User: The target is a MarR family transcriptional regulator from Aquaspirillaceae.

Target sequence: MPAALPPNALNDPISLMYFAYRAFTGKPDELLAERGLARVHHRILHFVGKNPGLSVNALLRILDVSKQAVNAPLRHLQEQGLIVATLARHDRRVKELRLTESGQVLLQQLSENQLRMMAAVTHELGEADMAAWWRVTTQFARFAVGNN

Starting binder: GLSIEEKIEKIQKLVKENGSPQNARQFFYNVKIVKEMFKDPEGKAKGIYLILMMYFGNPENEKLYEESLEILHS

Structure prediction before any mutation:
Amino acid sequence: MPAALPPNALNDPISLMYFAYRAFTGKPDELLAERGLARVHHRILHFVGKNPGLSVNALLRILDVSKQAVNAPLRHLQEQGLIVATLARHDRRVKELRLTESGQVLLQQLSENQLRMMAAVTHELGEADMAAWWRVTTQFARFAVGNN
Amino acid sequence: GLSIEEKIEKIQKLVKENGSPQNARQFFYNVKIVKEMFKDPEGKAKGIYLILMMYFGNPENEKLYEESLEILHS
């Protein structure tokens, strides 16, 4: 653990967003590093897991990145047997992505730490605060989606 | 009134019958985690609320979500 934070470290919403992000990614980053993977691999696993059959182009739009930024991470996930890509029946130029059994297990492990943290926060603060947080976070997320 | 365990069982049945197979699988898995984390009824109820919100708190699942919350809060 780093040294104690200054007293005002959590007194503004921008700092709070940074530290919350750090908390959400801290334990998953450790699990990823054990396999030679990074946050970009986790994001790919997450969105492919939510959307079996997601096209590579749709994944690029979700991540807001170039194909070049995804090619190596996607190849790495395929080499580890975590994702498979198949050509779409209706258009052979389209690659559709699915998690393998191993990919689903890894995603569950990566997501479990986040679930436990959110469950602990929900236990402390209650349903109304979590519903409000969900609504606020959705509004912020719309700025990112509307830019694409 | 229903115990928290009975409420969870009724909600799991609704999710199995009305949710997508992948969301239902994730819901059932996460219910196990909530039961490991919390032994008291209030803690379990809050954890179940979180999981319902995560997977079904969206327009596509509005009926399932509202019915599940009615059971949970009954």
């Amino acid at each position: 653990m780093p040294a104690a934070l200054p007293p005002n470290a959590l007194n503004d919403p921008i700092s709070l967003m940074y530290f919350a992000y750090r908390a959400f990614t801290g334990k998953p980053d450790e699990l990823l590093a054990e396999r030679g993977l990074a946050r970009v691999h986790h994001r790919i696993l997450h969105f492919v897991g939510k959307n079996p059959g997601l096209s590579v182009n749709a994944l690029l739009r979700i991540l807001d990145v170039s194909k070049q930024a995804v090619n190596a991470p996607l190849r790495h996930l395929q080499e580890q047997g975590l994702i498979v890509a198949t050509l779409a029946r209706h258009d052979r130029r389209v690659k559709e992505l699915r998690l393998t059994e191993s990919g689903q297990v890894l995603l569950q492990q990566l997501s479990e730490n986040q679930l436990r943290m959110m469950a602990a926060v929900t236990h402390e603060l209650g349903e109304a605060d979590m519903a409000a947080w969900w609504r606020v976070t959705t509004q912020f997320a719309r700025f990112a989606v509307g830019n694409n | 009134g229903l115990s928290i365990e009975e409420k969870i069982e009724k909600i799991q049945k609704l999710v199995k019958e009305n949710g997508s197979p992948q969301n239902a699988r994730q819901f059932f898995y996460n219910v196990k985690i909530v039961k490991e984390m919390f032994k008291d009824p209030e803690g379990k109820a809050k954890g179940i609320y979180l999981i319902l919100m995560m997977y079904f708190g969206n327009p596509e699942n509005e009926k399932l979500y509202e019915e599940s919350l009615e059971i949970l809060h009954s």

All structures and outcomes here are computed predictions, with no binding measurements behind them.

What does Gly19Ala + Gln22Phe + Lys35Ser do to the binder?

Advisor: It is predicted to improve binding and becomes the current lead. In the binder's second helix, Gln22 only grazes the target, whereas Phe22 rests against target Gly49, Lys50 and Leu107. Binder Arg25 also gains a hydrogen bond to target Gln104. Positions 19 and 35 make no lasting contact, so the ring is the likeliest contributor, though it is not tested alone.

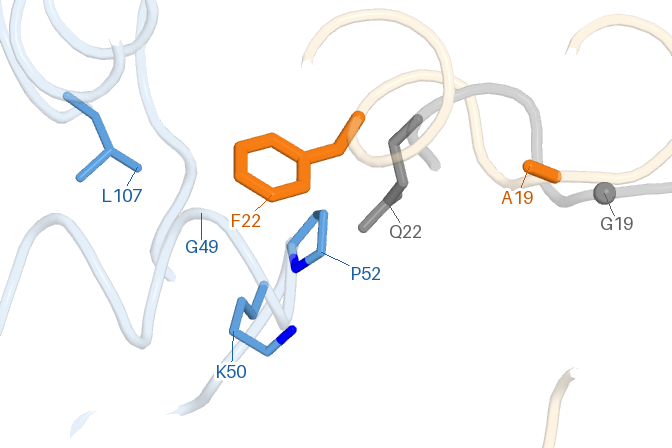
Gln22Phe and Gly19Ala, with old side chains gray, new ones orange, and target Gly49, Lys50, Pro52 and Leu107 blue. In every panel, a dashed line is a polar contact in that particular model; the description keeps to bonds found in a majority of the models.

User: What about Gln26Arg + Ile33Val + Met54Phe?

Advisor: This mutant is expected to be a weaker binder. Arg26 adds a hydrogen bond to target Ser111, and Val33 keeps isoleucine's contacts with target Glu112, Leu115 and Arg116. In the binder's third helix, Phe54 retains target Met118 but loses Leu115, and that lost hydrophobic contact may outweigh the gain.

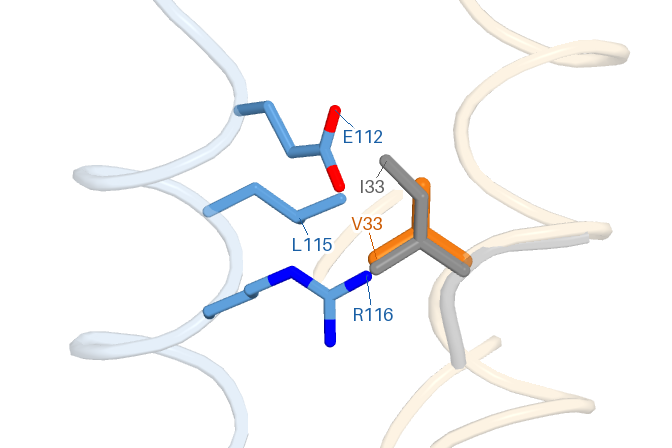
Ile33Val beside target Glu112, Leu115 and Arg116.

User: And Asn30Phe + Ile33Val + Gly57Lys?

Advisor: Predicted binding is essentially unchanged, so the lead stays. Phe30 extends from target Leu115 to Ser111 and Glu112, Val33 keeps the same partners, and Lys57, in a binder loop, lies against target Trp134. The added contacts bring no evident benefit.

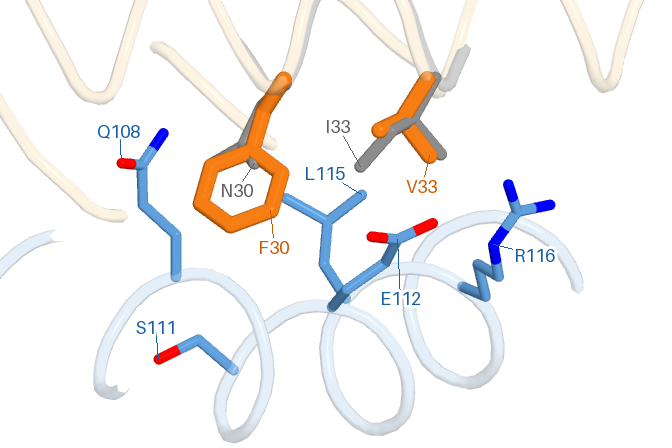
Ile33Val and Asn30Phe near target Ser111, Glu112, Leu115 and Arg116.

User: How does Arg25Ile + Phe38Leu + Leu50Phe fare?

Advisor: It is predicted to impair binding severely, and no reliable pose emerges. Isoleucine cannot reproduce Arg25's salt bridge to target Glu101. The loop ring against target Ala119 and His123 is removed, and Phe50 may crowd target Met118, Ala119 and Thr122. Any of these could be responsible.

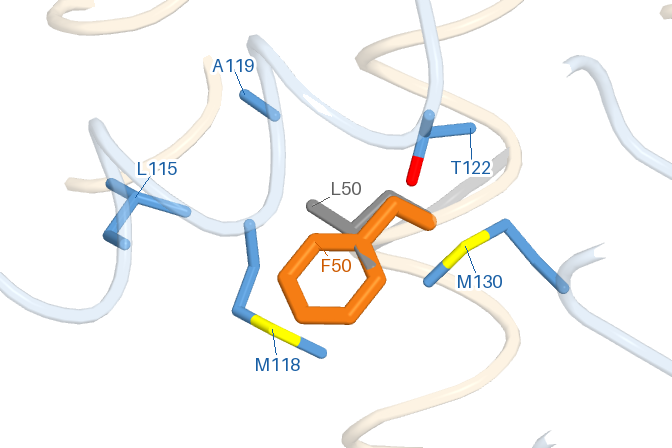
Leu50Phe among target Met118, Ala119 and Thr122.

User: What happens with Glu36Asp + Phe38Gly + Lys46Asp?

Advisor: Expect a much weaker binder, with no dependable placement. In the lead, Glu36 pairs with target Arg116, and Lys46 lies along target Thr122 and His123, hydrogen bonding to the latter's backbone. Aspartates may be too short for these roles, while glycine leaves nothing to cover target Ala119.

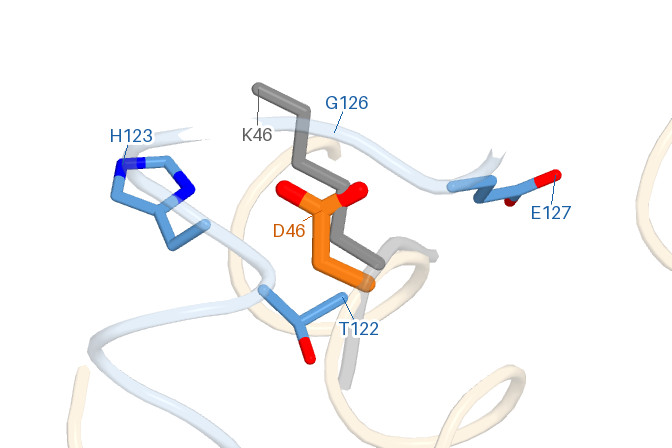
Lys46Asp near target Thr122, His123 and Glu127.

User: Next is Ala45Arg + Leu50Ala + Glu66Lys.

Advisor: These replacements are predicted to improve binding, and all three carry forward. Ala50 gives up target Thr122 but keeps Met118 and Ala119, while binder Ile51 now reaches target Leu115. A smaller residue may let the helices settle together. Arg45 only brushes target Glu127 and Lys66 has no steady partner, though their added positive charge could matter.

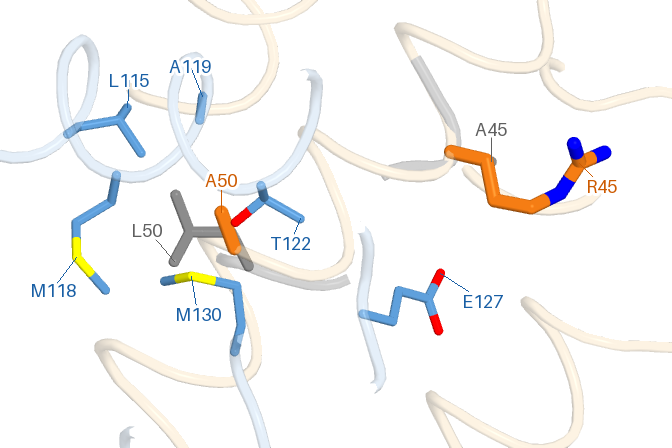
Leu50Ala and Ala45Arg with target Leu115, Met118, Ala119, Thr122 and Glu127.

User: What of Ile33Leu + Ala50Phe + Ile51Leu?

Advisor: The mutant is expected to bind far more weakly. Phe50 touches more of the target, including Leu115 and Thr122, but binder positions 30, 33 and 51 all lose Leu115. The salt bridge from binder Glu36 to target Arg116 also breaks. The ring may wedge the surfaces apart.

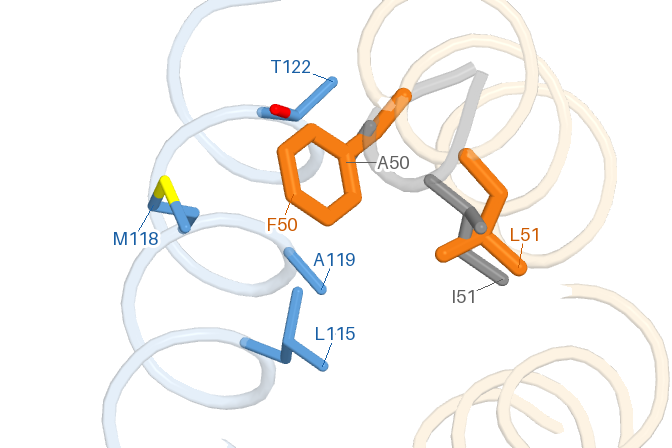
Ala50Phe and Ile51Leu facing target Leu115, Met118, Ala119 and Thr122.

User: And Arg25Tyr + Ile51Arg + Leu72Pro?

Advisor: This is predicted to impair binding sharply, leaving the pose uncertain. Tyr25 lacks the charge that pairs with target Glu101, Arg51 puts a charge where isoleucine meets hydrophobic target Leu115, and proline may distort the binder's fourth helix.

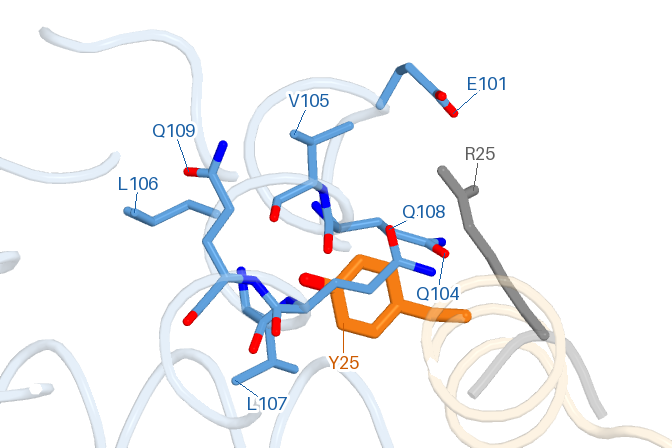
Arg25Tyr laid onto the lead's pose, near target Glu101, Gln104 and Gln108.

User: How about Arg25Leu + Phe38Met + Ala50Ile?

Advisor: A weaker binder is expected. Leu25 still touches target Gln104 but loses arginine's polar bonds, while Met38 keeps the ring's partners. Ile50 adds target Thr122 and Met130, and binder Arg45 pairs with target Glu127. However, binder Met53 loses target Met130 and binder Met54 loses target Leu115, suggesting that bulk at 50 displaces its neighbors.

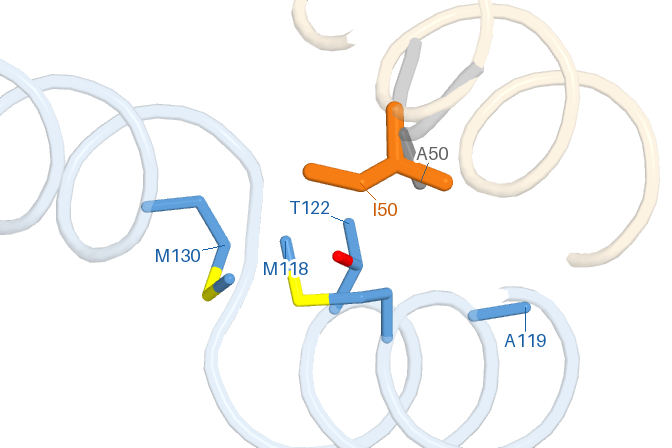
Ala50Ile among target Met118, Ala119, Thr122 and Met130.

User: What does Arg25Tyr + Gln26Met + Asn30Ser do?

Advisor: It leaves predicted binding about level, and the lead is kept. Tyr25 trades the salt bridge to target Glu101 for a hydrogen bond to target Gln108. Met26 touches that same glutamine instead of bonding to target Ser111, and Ser30 still meets target Leu115. The salt bridge therefore seems replaceable.

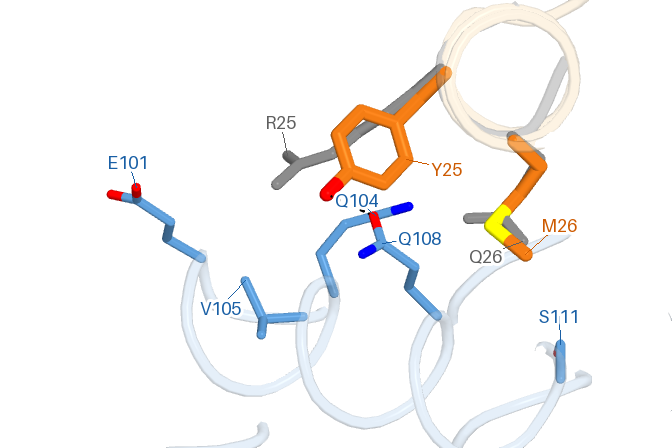
Arg25Tyr and Gln26Met near target Glu101, Gln104, Gln108 and Ser111.

User: Next comes Tyr29Met + Met53Phe + Leu72Lys.

Advisor: The set is predicted to impair binding greatly, with no trustworthy pose. Methionine cannot supply Tyr29's hydrogen bond to target Glu112, and a rigid ring may not fit where flexible Met53 meets target Met130 and Trp134. Leu72 has hardly any target contact to lose.

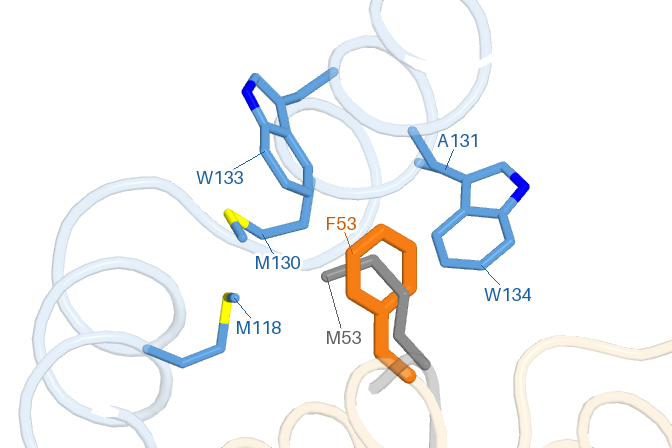
Met53Phe beside target Met118, Met130 and Trp134.

User: What about Ile33Val + Met54Phe + Gly57Lys?

Advisor: This mutant is expected to be a stronger binder and takes over as the current lead. Where Met54 touches only target Leu115, Phe54 spans Ser111, Gln114, Leu115 and Met118. Lys57 leans on target Trp134, while Val33 lets go of target Leu115. Binder Gln26 bonds to target Gln108, and binder Phe22 shifts from target Lys50 and Leu107 to Gln104.

Each replacement has appeared before without a net gain. Perhaps Ala50 now leaves room for the ring at 54, although the mutants differ in other ways too.

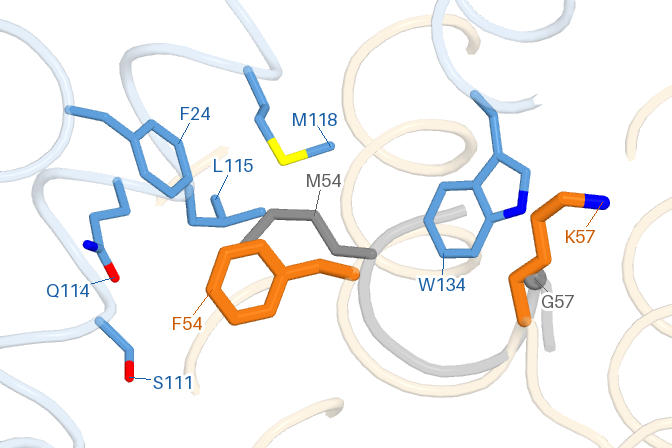
Met54Phe and Gly57Lys with target Ser111, Gln114, Leu115, Met118 and Trp134.

User: And Arg25His + Met37Trp + Phe38Asp?

Advisor: Much weaker binding is expected. His25 loses the bonds to target Glu101 and Gln104. Trp37 keeps target Arg116, but neither it nor Asp38 covers target Ala119, and Asp38 scarcely reaches target His123. That small nonpolar patch probably suits a carboxylate poorly.

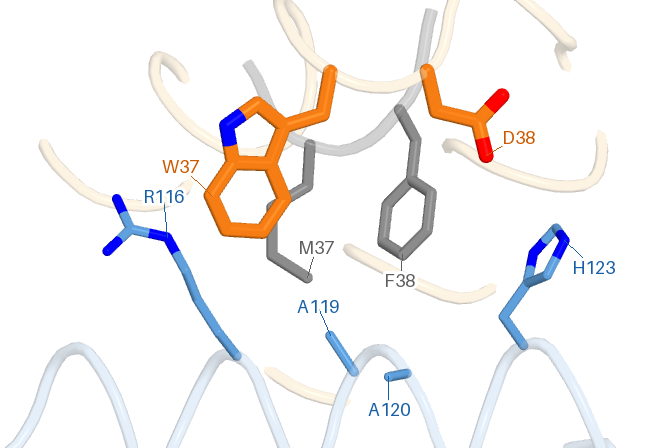
Met37Trp and Phe38Asp near target Arg116, Ala119 and His123.

User: How does Tyr49Ile + Met53Arg + Phe54Tyr turn out?

Advisor: It is predicted to impair binding heavily, and its placement is unresolved. Ile49 removes the ring lying against target Glu127. Arg53 brings a charge to target Met118, Met130 and Trp134, and Tyr54 adds a hydroxyl near target Leu115. Burying those polar groups could be costly.

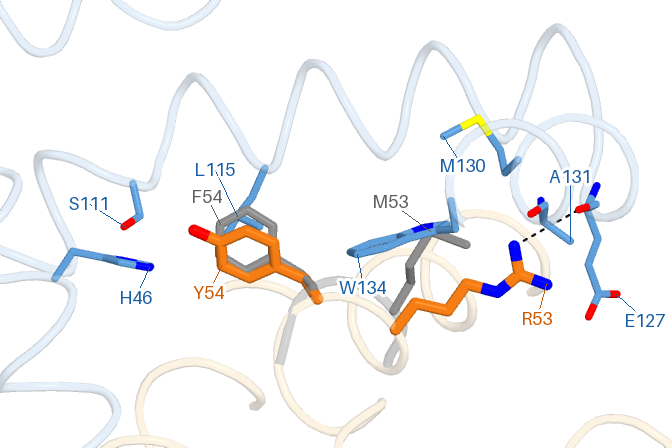
Met53Arg and Phe54Tyr with target Ser111, Leu115, Met130 and Trp134.

User: What happens with Phe22Ala + Lys46Thr + Phe54Leu?

Advisor: This is expected to be a far weaker binder. Ala22 nearly loses target Gln104, and Leu54 keeps target Leu115 and Met118 but not Ser111 or Gln114. Thr46 still bonds to target His123. Despite new contacts elsewhere, binder Arg25 loses its salt bridge and binder Met53 loses target Met118. Removing both rings may loosen the fit.

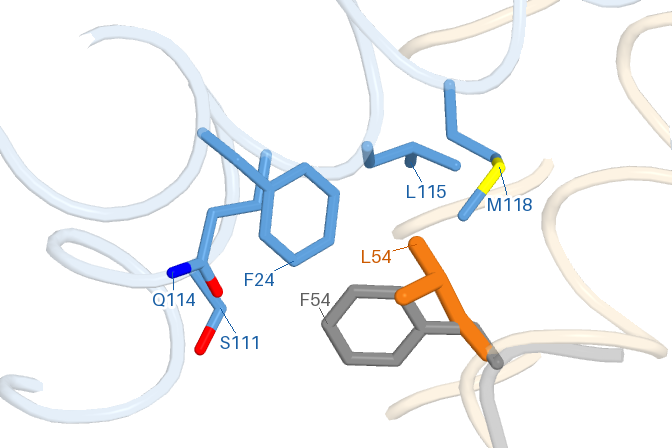
Phe54Leu beside target Ser111, Gln114, Leu115 and Met118.

User: And Met37Ala + Phe38Met + Ala50His?

Advisor: Together they are predicted to impair binding drastically, with no convincing pose. All three positions surround target Ala119 in the lead. Ala37 probably falls short of it, Met38 lacks the flat ring, and His50 inserts a bulky polar group where a methyl fits.

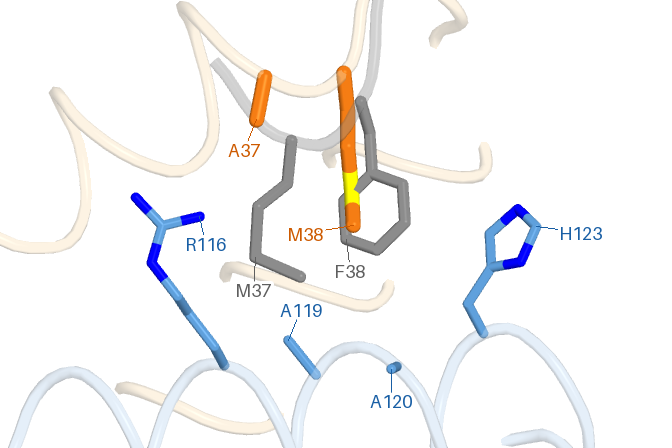
Phe38Met and Met37Ala laid onto the lead's pose, near target Arg116, Ala119 and His123.

User: What about Arg25Ala + Asn30Lys + Phe38Leu?

Advisor: The expectation is a much weaker binder whose position is unclear. Ala25 cannot bond to target Glu101 or Gln104, Lys30 places a charge by target Leu115, and Leu38 removes the ring against target His123. Their separate effects are unknown.

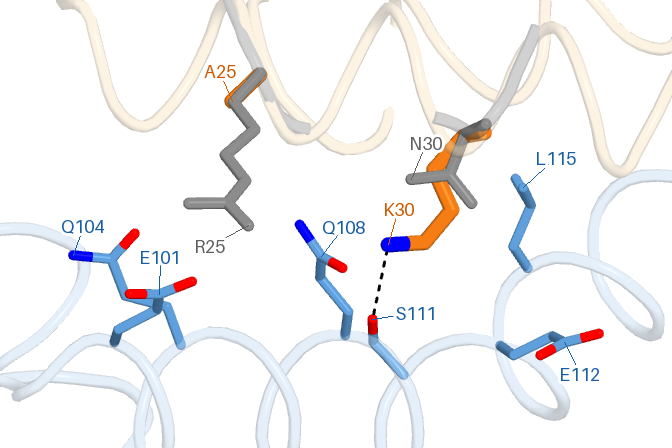
Asn30Lys and Arg25Ala with target Glu101, Gln104 and Leu115.

User: How does Met37Ile + Arg45Tyr + Met53Glu do?

Advisor: It is predicted to impair binding markedly and yields no credible pose. Tyr45 forfeits the salt bridge that Arg45 now makes with target Glu127. Glu53 would put a charge among hydrophobic target side chains, and branched Ile37 may not follow methionine's path across target Arg116 and Ala119.

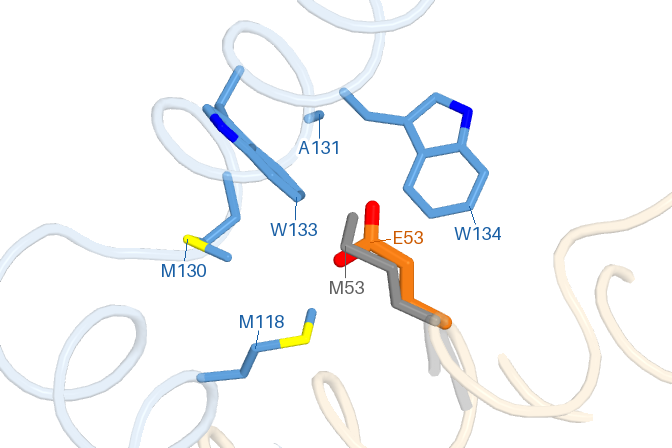
Met53Glu laid onto the lead's pose, beside target Met118, Met130 and Trp134.

User: And Tyr29Leu + Val34Tyr + Met37His?

Advisor: A far weaker binder is expected. Tyr34 reaches much further than valine, touching target Ala119 and bonding to the backbone of target Leu115 and Arg116. But Leu29 loses target Glu112, His37 loses target Ala119, and binder Gln26 and Lys46 lose their bonds to target Gln108 and His123. The larger residue may disturb more than it adds.

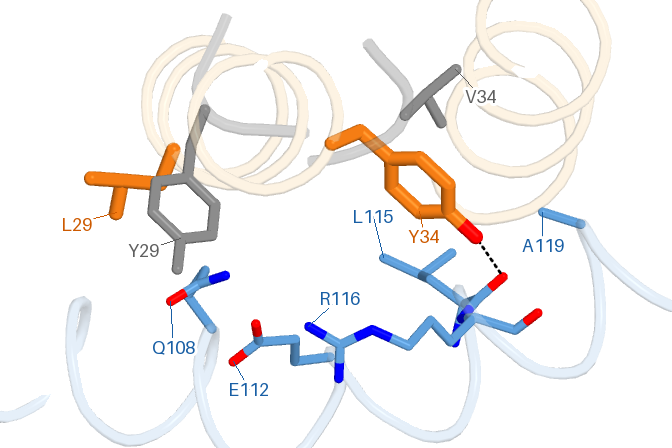
Val34Tyr and Tyr29Leu near target Glu112, Leu115, Arg116 and Ala119.

User: Which design is best overall, and what does this target want?

Advisor: The best is the current lead, expected to be a much stronger binder than the start, with a confidently modelled interface. It carries Gly19Ala + Gln22Phe + Ile33Val + Lys35Ser + Ala45Arg + Leu50Ala + Met54Phe + Gly57Lys + Glu66Lys.

Final binder: GLSIEEKIEKIQKLVKENASPFNARQFFYNVKVVSEMFKDPEGKRKGIYAILMFYFKNPENEKLYKESLEILHS

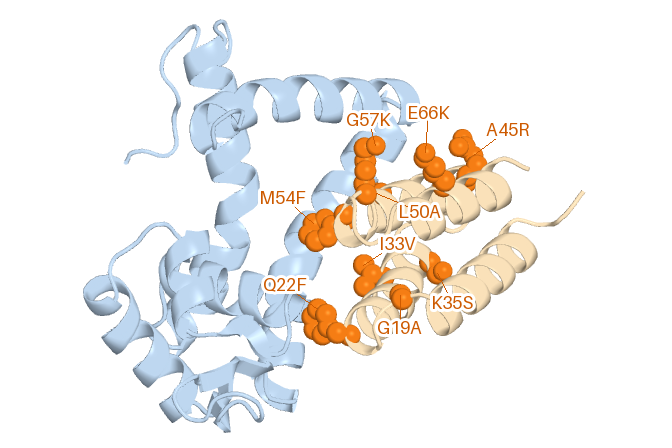
The final complex, with the target pale blue, the binder pale orange and side chains that differ from the start as orange spheres.

The predictions favor a hydrophobic center over target Leu115, Met118, Ala119, Met130 and Trp134, though grouped replacements leave each position's role an inference. On the binder, that means small Ala50 beside nonpolar Ile51, flexible methionines at 37 and 53, and phenylalanines at 38 and 54, the latter favored alongside Ala50.

Around that center, they favor binder Phe22 against target Gln104, Tyr29 bonding to target Glu112, Arg45 pairing with target Glu127, Lys46 along target His123 and Lys57 on target Trp134. Binder position 25 suits a long polar side chain, either arginine for target Glu101 or, in one combination, tyrosine for target Gln108.

They disfavor bulk at binder position 50, charges at 51 or 53, and removing Met37, Phe38 or Tyr29. Extra contacts from one large residue seem to count for little when its neighbors lose theirs.